Designing a nanobody against a Haloarchaeobius output domain protein

The target is a halobacterial output domain-containing protein from Haloarchaeobius, and the sequence used here may be one domain of it.

Target sequence: MHEDEHTESKATVQRQFDFEGIDPSMAVVQTLAEATEQPPLQVETLFDYIDPDALDTLLRSSGHGDFEPVTSVVFSIEERTVTVGCDGFVVVAGP

The binder is a 113-residue nanobody that starts as: EVQLVESGGGVVQPGGSLRLSCVASRIIPNLGLTAWYRQTPGNQRDWLATIFSSGNALYADSVKGRFTVSRDNAKNTVYLQMNSLRPEDTALYYCRDFKRKYWGQGTLVTVSS

The site spans helices and loops of the target, mixing nonpolar residues such as Met26, Val29, Phe47 and Pro52 with acidic ones such as Asp23, Glu44 and Asp53. Numbering is sequential along each chain and follows no antibody scheme.

Every structure and binding outcome here is computed rather than measured. Each trial makes one or more swaps in the parent sequence, the best design so far, within the nanobody's binding loops: CDR1, CDR2 and CDR3.

Trial 1 makes Phe98Met in CDR3, which is predicted to leave the binder binding less tightly. Neither version can be placed on the target with confidence, so contacts cannot explain the difference. The starting design remains the parent sequence.

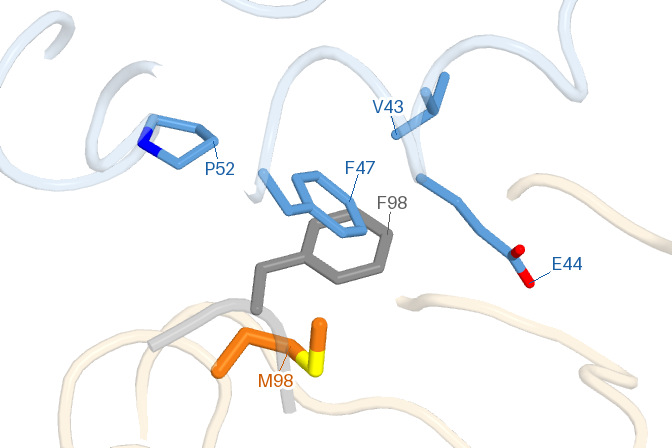
Phe98Met is shown with the old side chain in gray, the new one in orange, and target residues Val43, Glu44, Phe47 and Pro52 in blue. In every panel, a dashed line is a polar contact in that particular model; the text counts only contacts that most of the models share.

Trial 2 combines Leu33Ile in CDR1 with Phe52Trp and Leu58Met in CDR2. Of parent and variant, the better predicted binder is the variant, by far. A definite pose emerges, with Ile33 against target Pro52 and Met58 against target Met26, Val29 and Gln30. Trp52 lies on target Asp23, Met26 and Val29 and hydrogen-bonds to Ser25. Tryptophan offers a broader ring than phenylalanine and an NH donor, which may suit this partly polar patch, though the trial cannot single out one swap. All three carry forward.

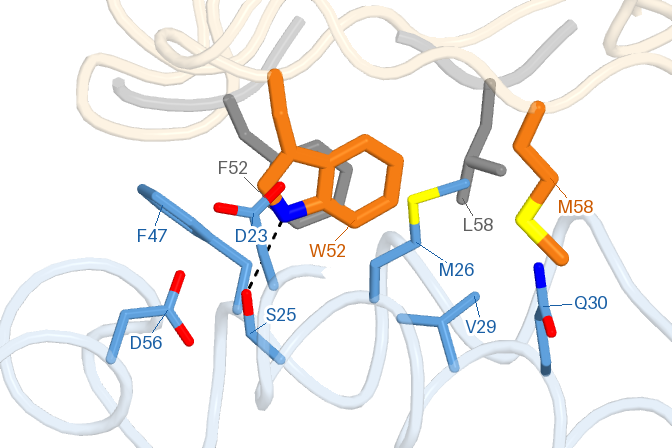
Phe52Trp and Leu58Met are shown near target Asp23, Ser25, Met26, Val29 and Gln30.

In trial 3, after Thr50Met and Ser53Lys in CDR2 and Phe98Met in CDR3, the binder is expected to hold the target more tightly than the parent sequence does. Thr50 only grazes target Val43, whereas Met50 rests on Phe47. Ser53 has no steady partner, whereas the positive Lys53 forms a salt bridge with target Asp53. Met98 keeps the old contact with target Phe47 and adds Glu44, and binder Trp52 settles against target Ser25. Phe98Met loses in trial 1, so either its effect depends on context or its companions outweigh it. All three swaps are kept.

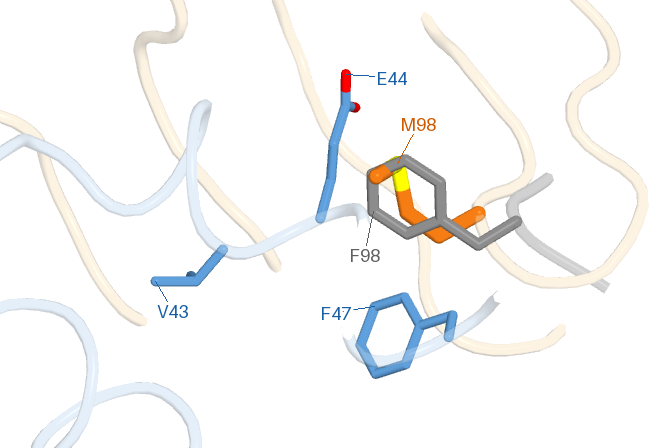
Phe98Met is shown beside target Val43, Glu44 and Phe47.

Trial 4 sets Ser54Leu and Ala57Ser in CDR2, plus Met98Ile, against the parent sequence, and predicted binding is judged worse. Leucine lacks the hydroxyl with which Ser54 hydrogen-bonds to target Asp23, and merely brushes Asp23 and Arg60. Ile98 keeps target Phe47 but loses Glu44, while position 57 skims target Met26 either way. Either lost interaction could account for the decline, and the swaps are dropped.

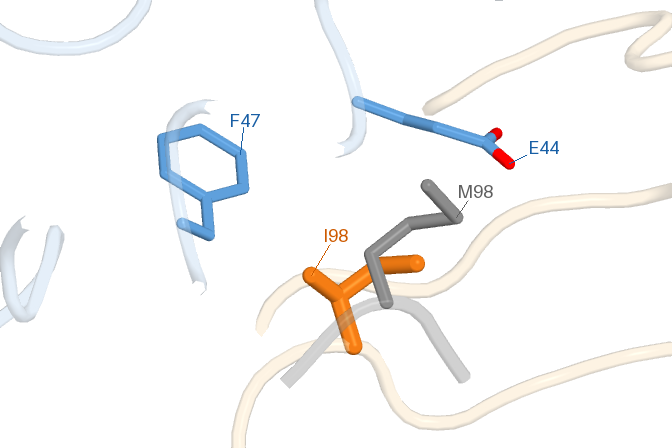
Met98Ile is shown beside target Glu44 and Phe47.

With Trp52Phe and Met58Leu in trial 5, the modelled association seems to deteriorate sharply. Leu58 meets the same target residues as methionine. Phe52 still lies against target Ser25 and Met26, but loses Asp23, Val29 and the hydrogen bond to Ser25. That makes position 52 the likelier cause. The parent sequence stands.

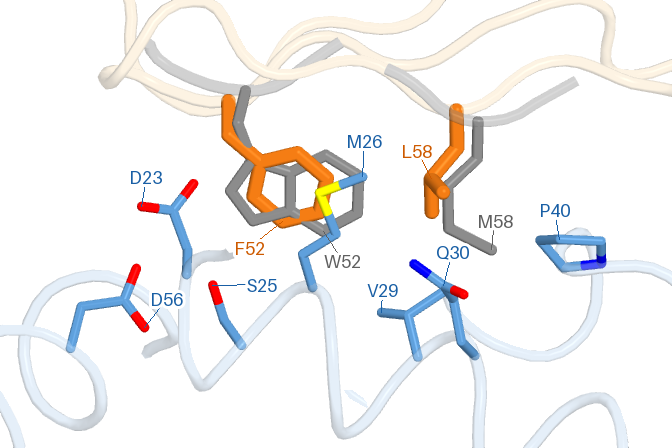
Trp52Phe and Met58Leu are shown with target Asp23, Ser25, Met26, Val29, Gln30 and Pro40.

Trial 6 makes Trp52Arg, Ala57Pro and, in CDR3, Arg96Trp, which are predicted to leave the binder binding far less tightly. The variant has no reliable placement on the target. It gives up both the tryptophan ring and the salt bridge from Arg96 to target Glu44, and proline may also strain the CDR2 backbone. These effects cannot be separated, and none of the swaps is kept.

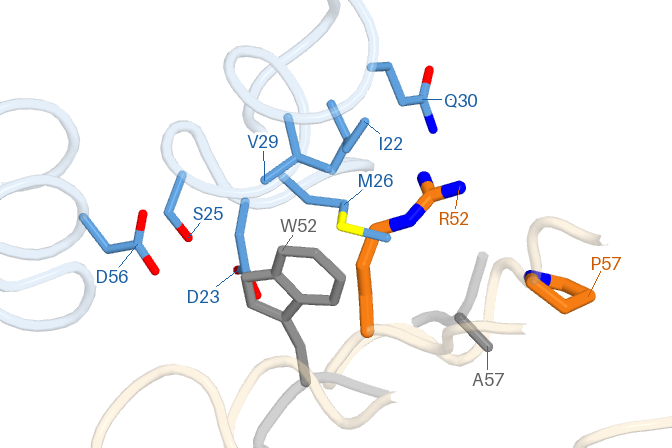
Trp52Arg and Ala57Pro are shown with target Ile22, Asp23, Ser25, Met26 and Val29.

Trial 7 pairs Asn56Gly with Ala57Leu in CDR2, and of the two designs, the better predicted binder is the parent sequence. Asn56 hydrogen-bonds to the target's Gly21 backbone and to Asp23 while leaning on Met26. Glycine, with no side chain, only grazes Met26, and the larger Leu57 makes no more of that residue than alanine does. Elsewhere, binder Met58 gains target Pro40 and binder Met50 loses target Phe47. The missing hydrogen bonds are a plausible cause, and both swaps are discarded.

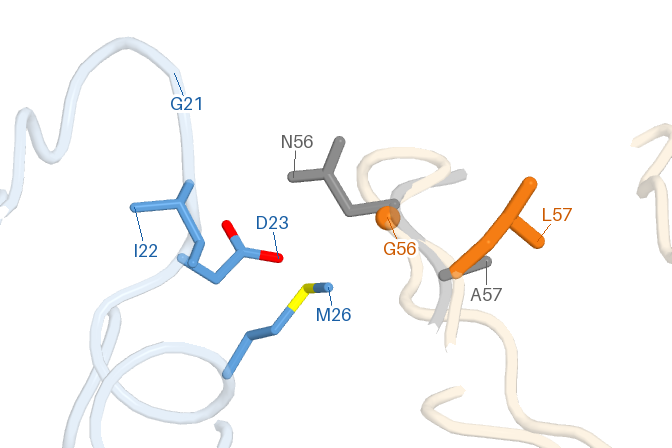
Asn56Gly and Ala57Leu are shown with target Gly21, Ile22, Asp23 and Met26.

In trial 8, after Asn30Arg in CDR1 and Met50Ala, the binder is expected to hold on more tightly than the parent sequence. Position 30 has no steady target contact before or after, and Ala50 gives up methionine's contact with target Phe47, while binder Met58 gains target Pro40. These contacts do not readily explain the gain. A smaller residue might let the surfaces settle together, or arginine might add distant attraction to an acidic target. Both swaps carry forward.

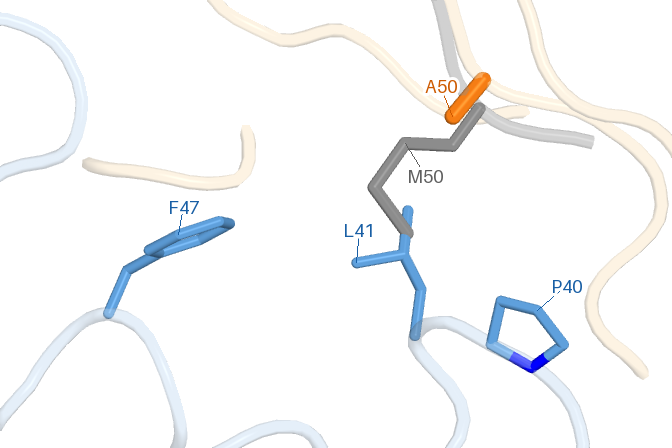
Met50Ala is shown near target Pro40, Leu41 and Phe47.

Trial 9 compares Ala50Val plus the CDR3 swap Lys99Asn with the parent sequence, and computed binding comes out worse. Val50 reaches target Val43, which alanine does not. Asn99, however, trades lysine's salt bridge to target Asp51 for glancing contact with Phe47, Asp51, Pro52 and Asp53. The cost may lie in that trade or in the added bulk at position 50. Neither swap is kept.

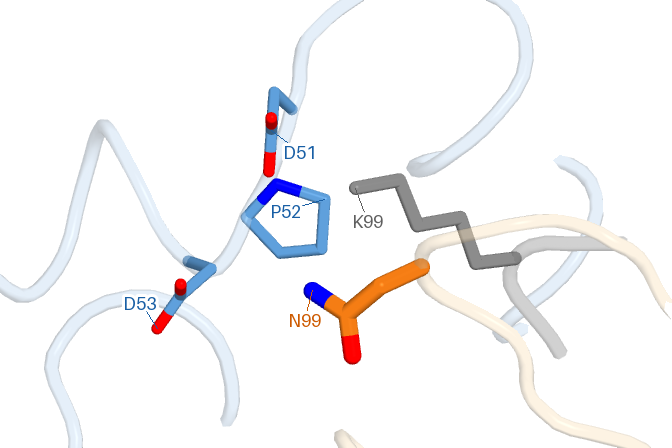
Lys99Asn is shown beside target Asp51, Pro52 and Asp53.

With Trp52Phe alone in trial 10, the predicted association seems to deteriorate greatly. Trp52 covers target Asp23, Ser25, Met26 and Val29 and hydrogen-bonds to Ser25, whereas the variant finds no convincing pose. This isolates what trial 5 suggests: an aromatic ring is not enough here, probably because tryptophan's size, its NH or both are needed. Trp52 stays.

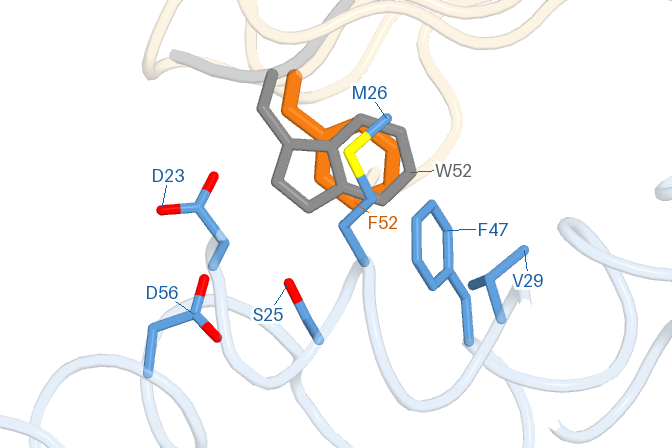
Trp52Phe is shown among target Asp23, Ser25, Met26, Val29, Phe47 and Asp56.

Trial 11 makes Trp52Tyr, Lys53Tyr and Asn56Lys, which are predicted to leave the binder binding much less tightly. No dependable pose remains, so the new contacts are unknown. The swaps remove the tryptophan, the charge that pairs with target Asp53, and the amide that bonds to target Gly21 and Asp23. Losing tryptophan could be enough by itself. The parent sequence is unchanged.

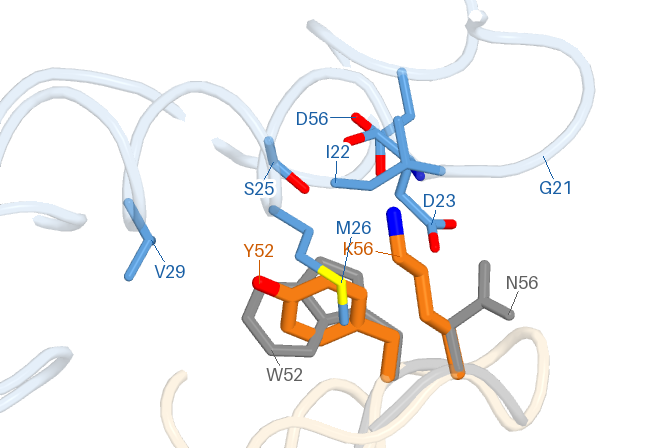
Trp52Tyr and Asn56Lys are laid onto the earlier design's pose, near target Gly21, Asp23, Ser25 and Met26.

Trial 12 makes Met58Leu alone, and neither parent nor variant is clearly the better predicted binder. Leucine keeps target Met26 and Gln30 but loses Val29 and Pro40. Either nonpolar side chain apparently covers enough of this patch, which further implicates position 52 in trial 5. The parent sequence keeps Met58.

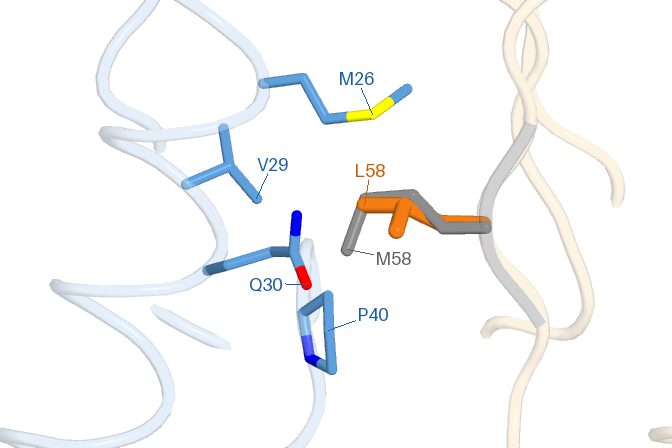
Met58Leu is shown with target Met26, Val29, Gln30 and Pro40.

In trial 13, after Lys53Leu, the binder is expected to hold on about as tightly as the parent sequence. The salt bridge to target Asp53 disappears, and leucine finds no lasting partner. Charged groups must shed some water to pair up, which may be why this bridge yields little net benefit. Lys53 is retained.

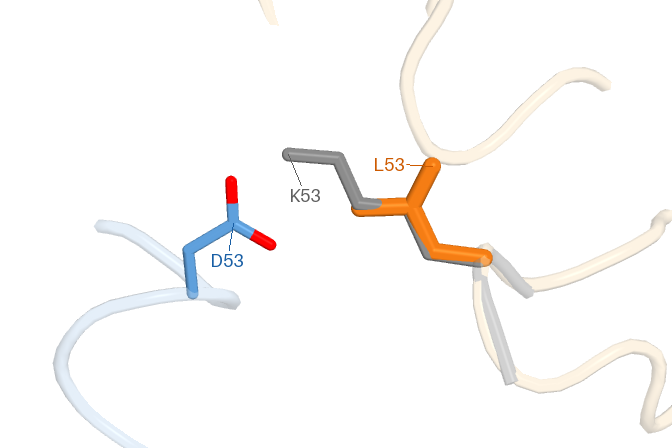
Lys53Leu is shown beside target Asp53.

Trial 14 weighs Trp52Phe, Lys53Thr and Met98Leu against the parent sequence, and predicted binding is judged far worse. Phe52 again keeps only target Ser25 and Met26, without the hydrogen bond, and binder Asn56 loses its bond to target Asp23. Thr53 hardly reaches target Asp53, while Leu98 keeps target Phe47 and adds Leu41. Given trials 10 and 13, the missing tryptophan is the likeliest cause. All three swaps are dropped.

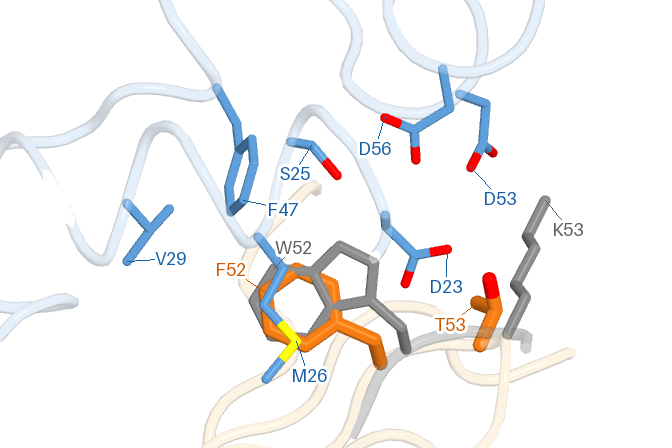
Trp52Phe and Lys53Thr are shown with target Asp23, Ser25, Met26, Val29 and Asp53.

With Lys99Ile in trial 15, the modelled association seems to improve. The salt bridge to target Asp51 gives way to nonpolar contact with the ring of Pro52. Asparagine in trial 9 also gives up that bridge but gains no firm contact, so the benefit here probably comes from burying isoleucine against the proline. Ile99 joins the parent sequence.

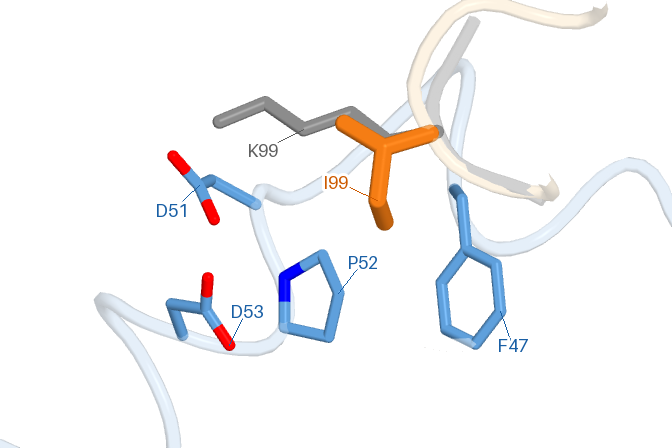
Lys99Ile is shown with target Phe47, Asp51, Pro52 and Asp53.

Trial 16 makes Trp52Ala, which is predicted to leave the binder binding far less tightly. The variant cannot be confidently positioned. Alanine's methyl group cannot hydrogen-bond to target Ser25 and is presumably too small to span Asp23, Met26 and Val29. The swap is rejected.

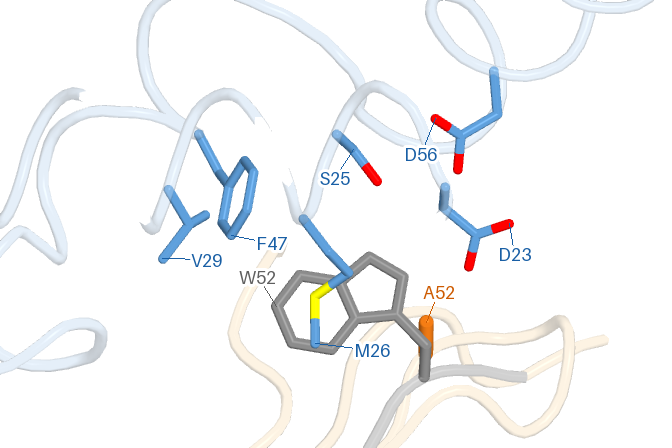
Trp52Ala is shown among target Asp23, Ser25, Met26, Val29, Phe47 and Asp56.

The best design overall comes from trial 15. It differs from the start by Asn30Arg, Leu33Ile, Thr50Ala, Phe52Trp, Ser53Lys, Leu58Met, Phe98Met and Lys99Ile, and is predicted to bind far better, with a confidently modelled interface.

Final sequence: EVQLVESGGGVVQPGGSLRLSCVASRIIPRLGITAWYRQTPGNQRDWLAAIWKSGNAMYADSVKGRFTVSRDNAKNTVYLQMNSLRPEDTALYYCRDMIRKYWGQGTLVTVSS

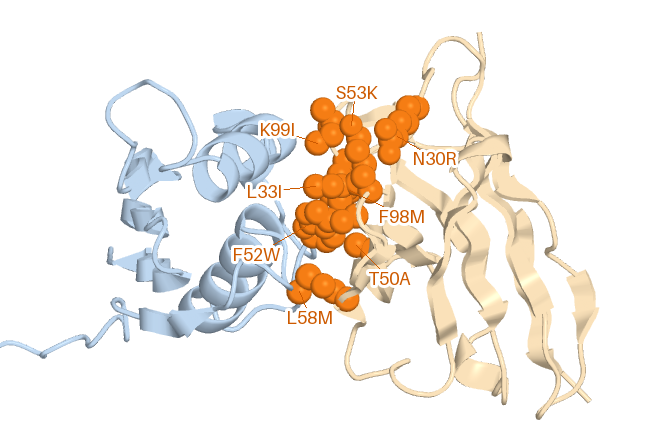
The whole final complex is shown with the target in pale blue, the binder in pale orange, and side chains that differ from the start as orange spheres.

Above all, the predictions favor tryptophan at binder position 52, lying across target Asp23, Met26 and Val29 and hydrogen-bonding to Ser25. Every variant that replaces it fares far worse, even with another aromatic residue. Nearby, they appear to favor the small polar Ser54 and Asn56, which bond to the target loop around Asp23, although neither is tested alone. Position 58 accepts methionine or leucine against target Met26 and Gln30.

Around target Phe47 and Pro52, the predictions favor the binder's nonpolar Ile33, Met98 and Ile99, with only Ile99 shown to help on its own. Alanine at 50 and arginine at 30 are favored as a pair. The untested framework residues Tyr37, Arg45 and Trp47 engage the target loop from Pro39 to Gln42, and binder Lys101 pairs with target Asp48. Acidic as the site is, a salt bridge need not be worth keeping: the one from position 53 appears dispensable, and position 99 does better with nonpolar contact. The swaps to avoid are those that replace Trp52 and, less certainly, those that strip the hydrogen-bonding side chains from positions 54 and 56.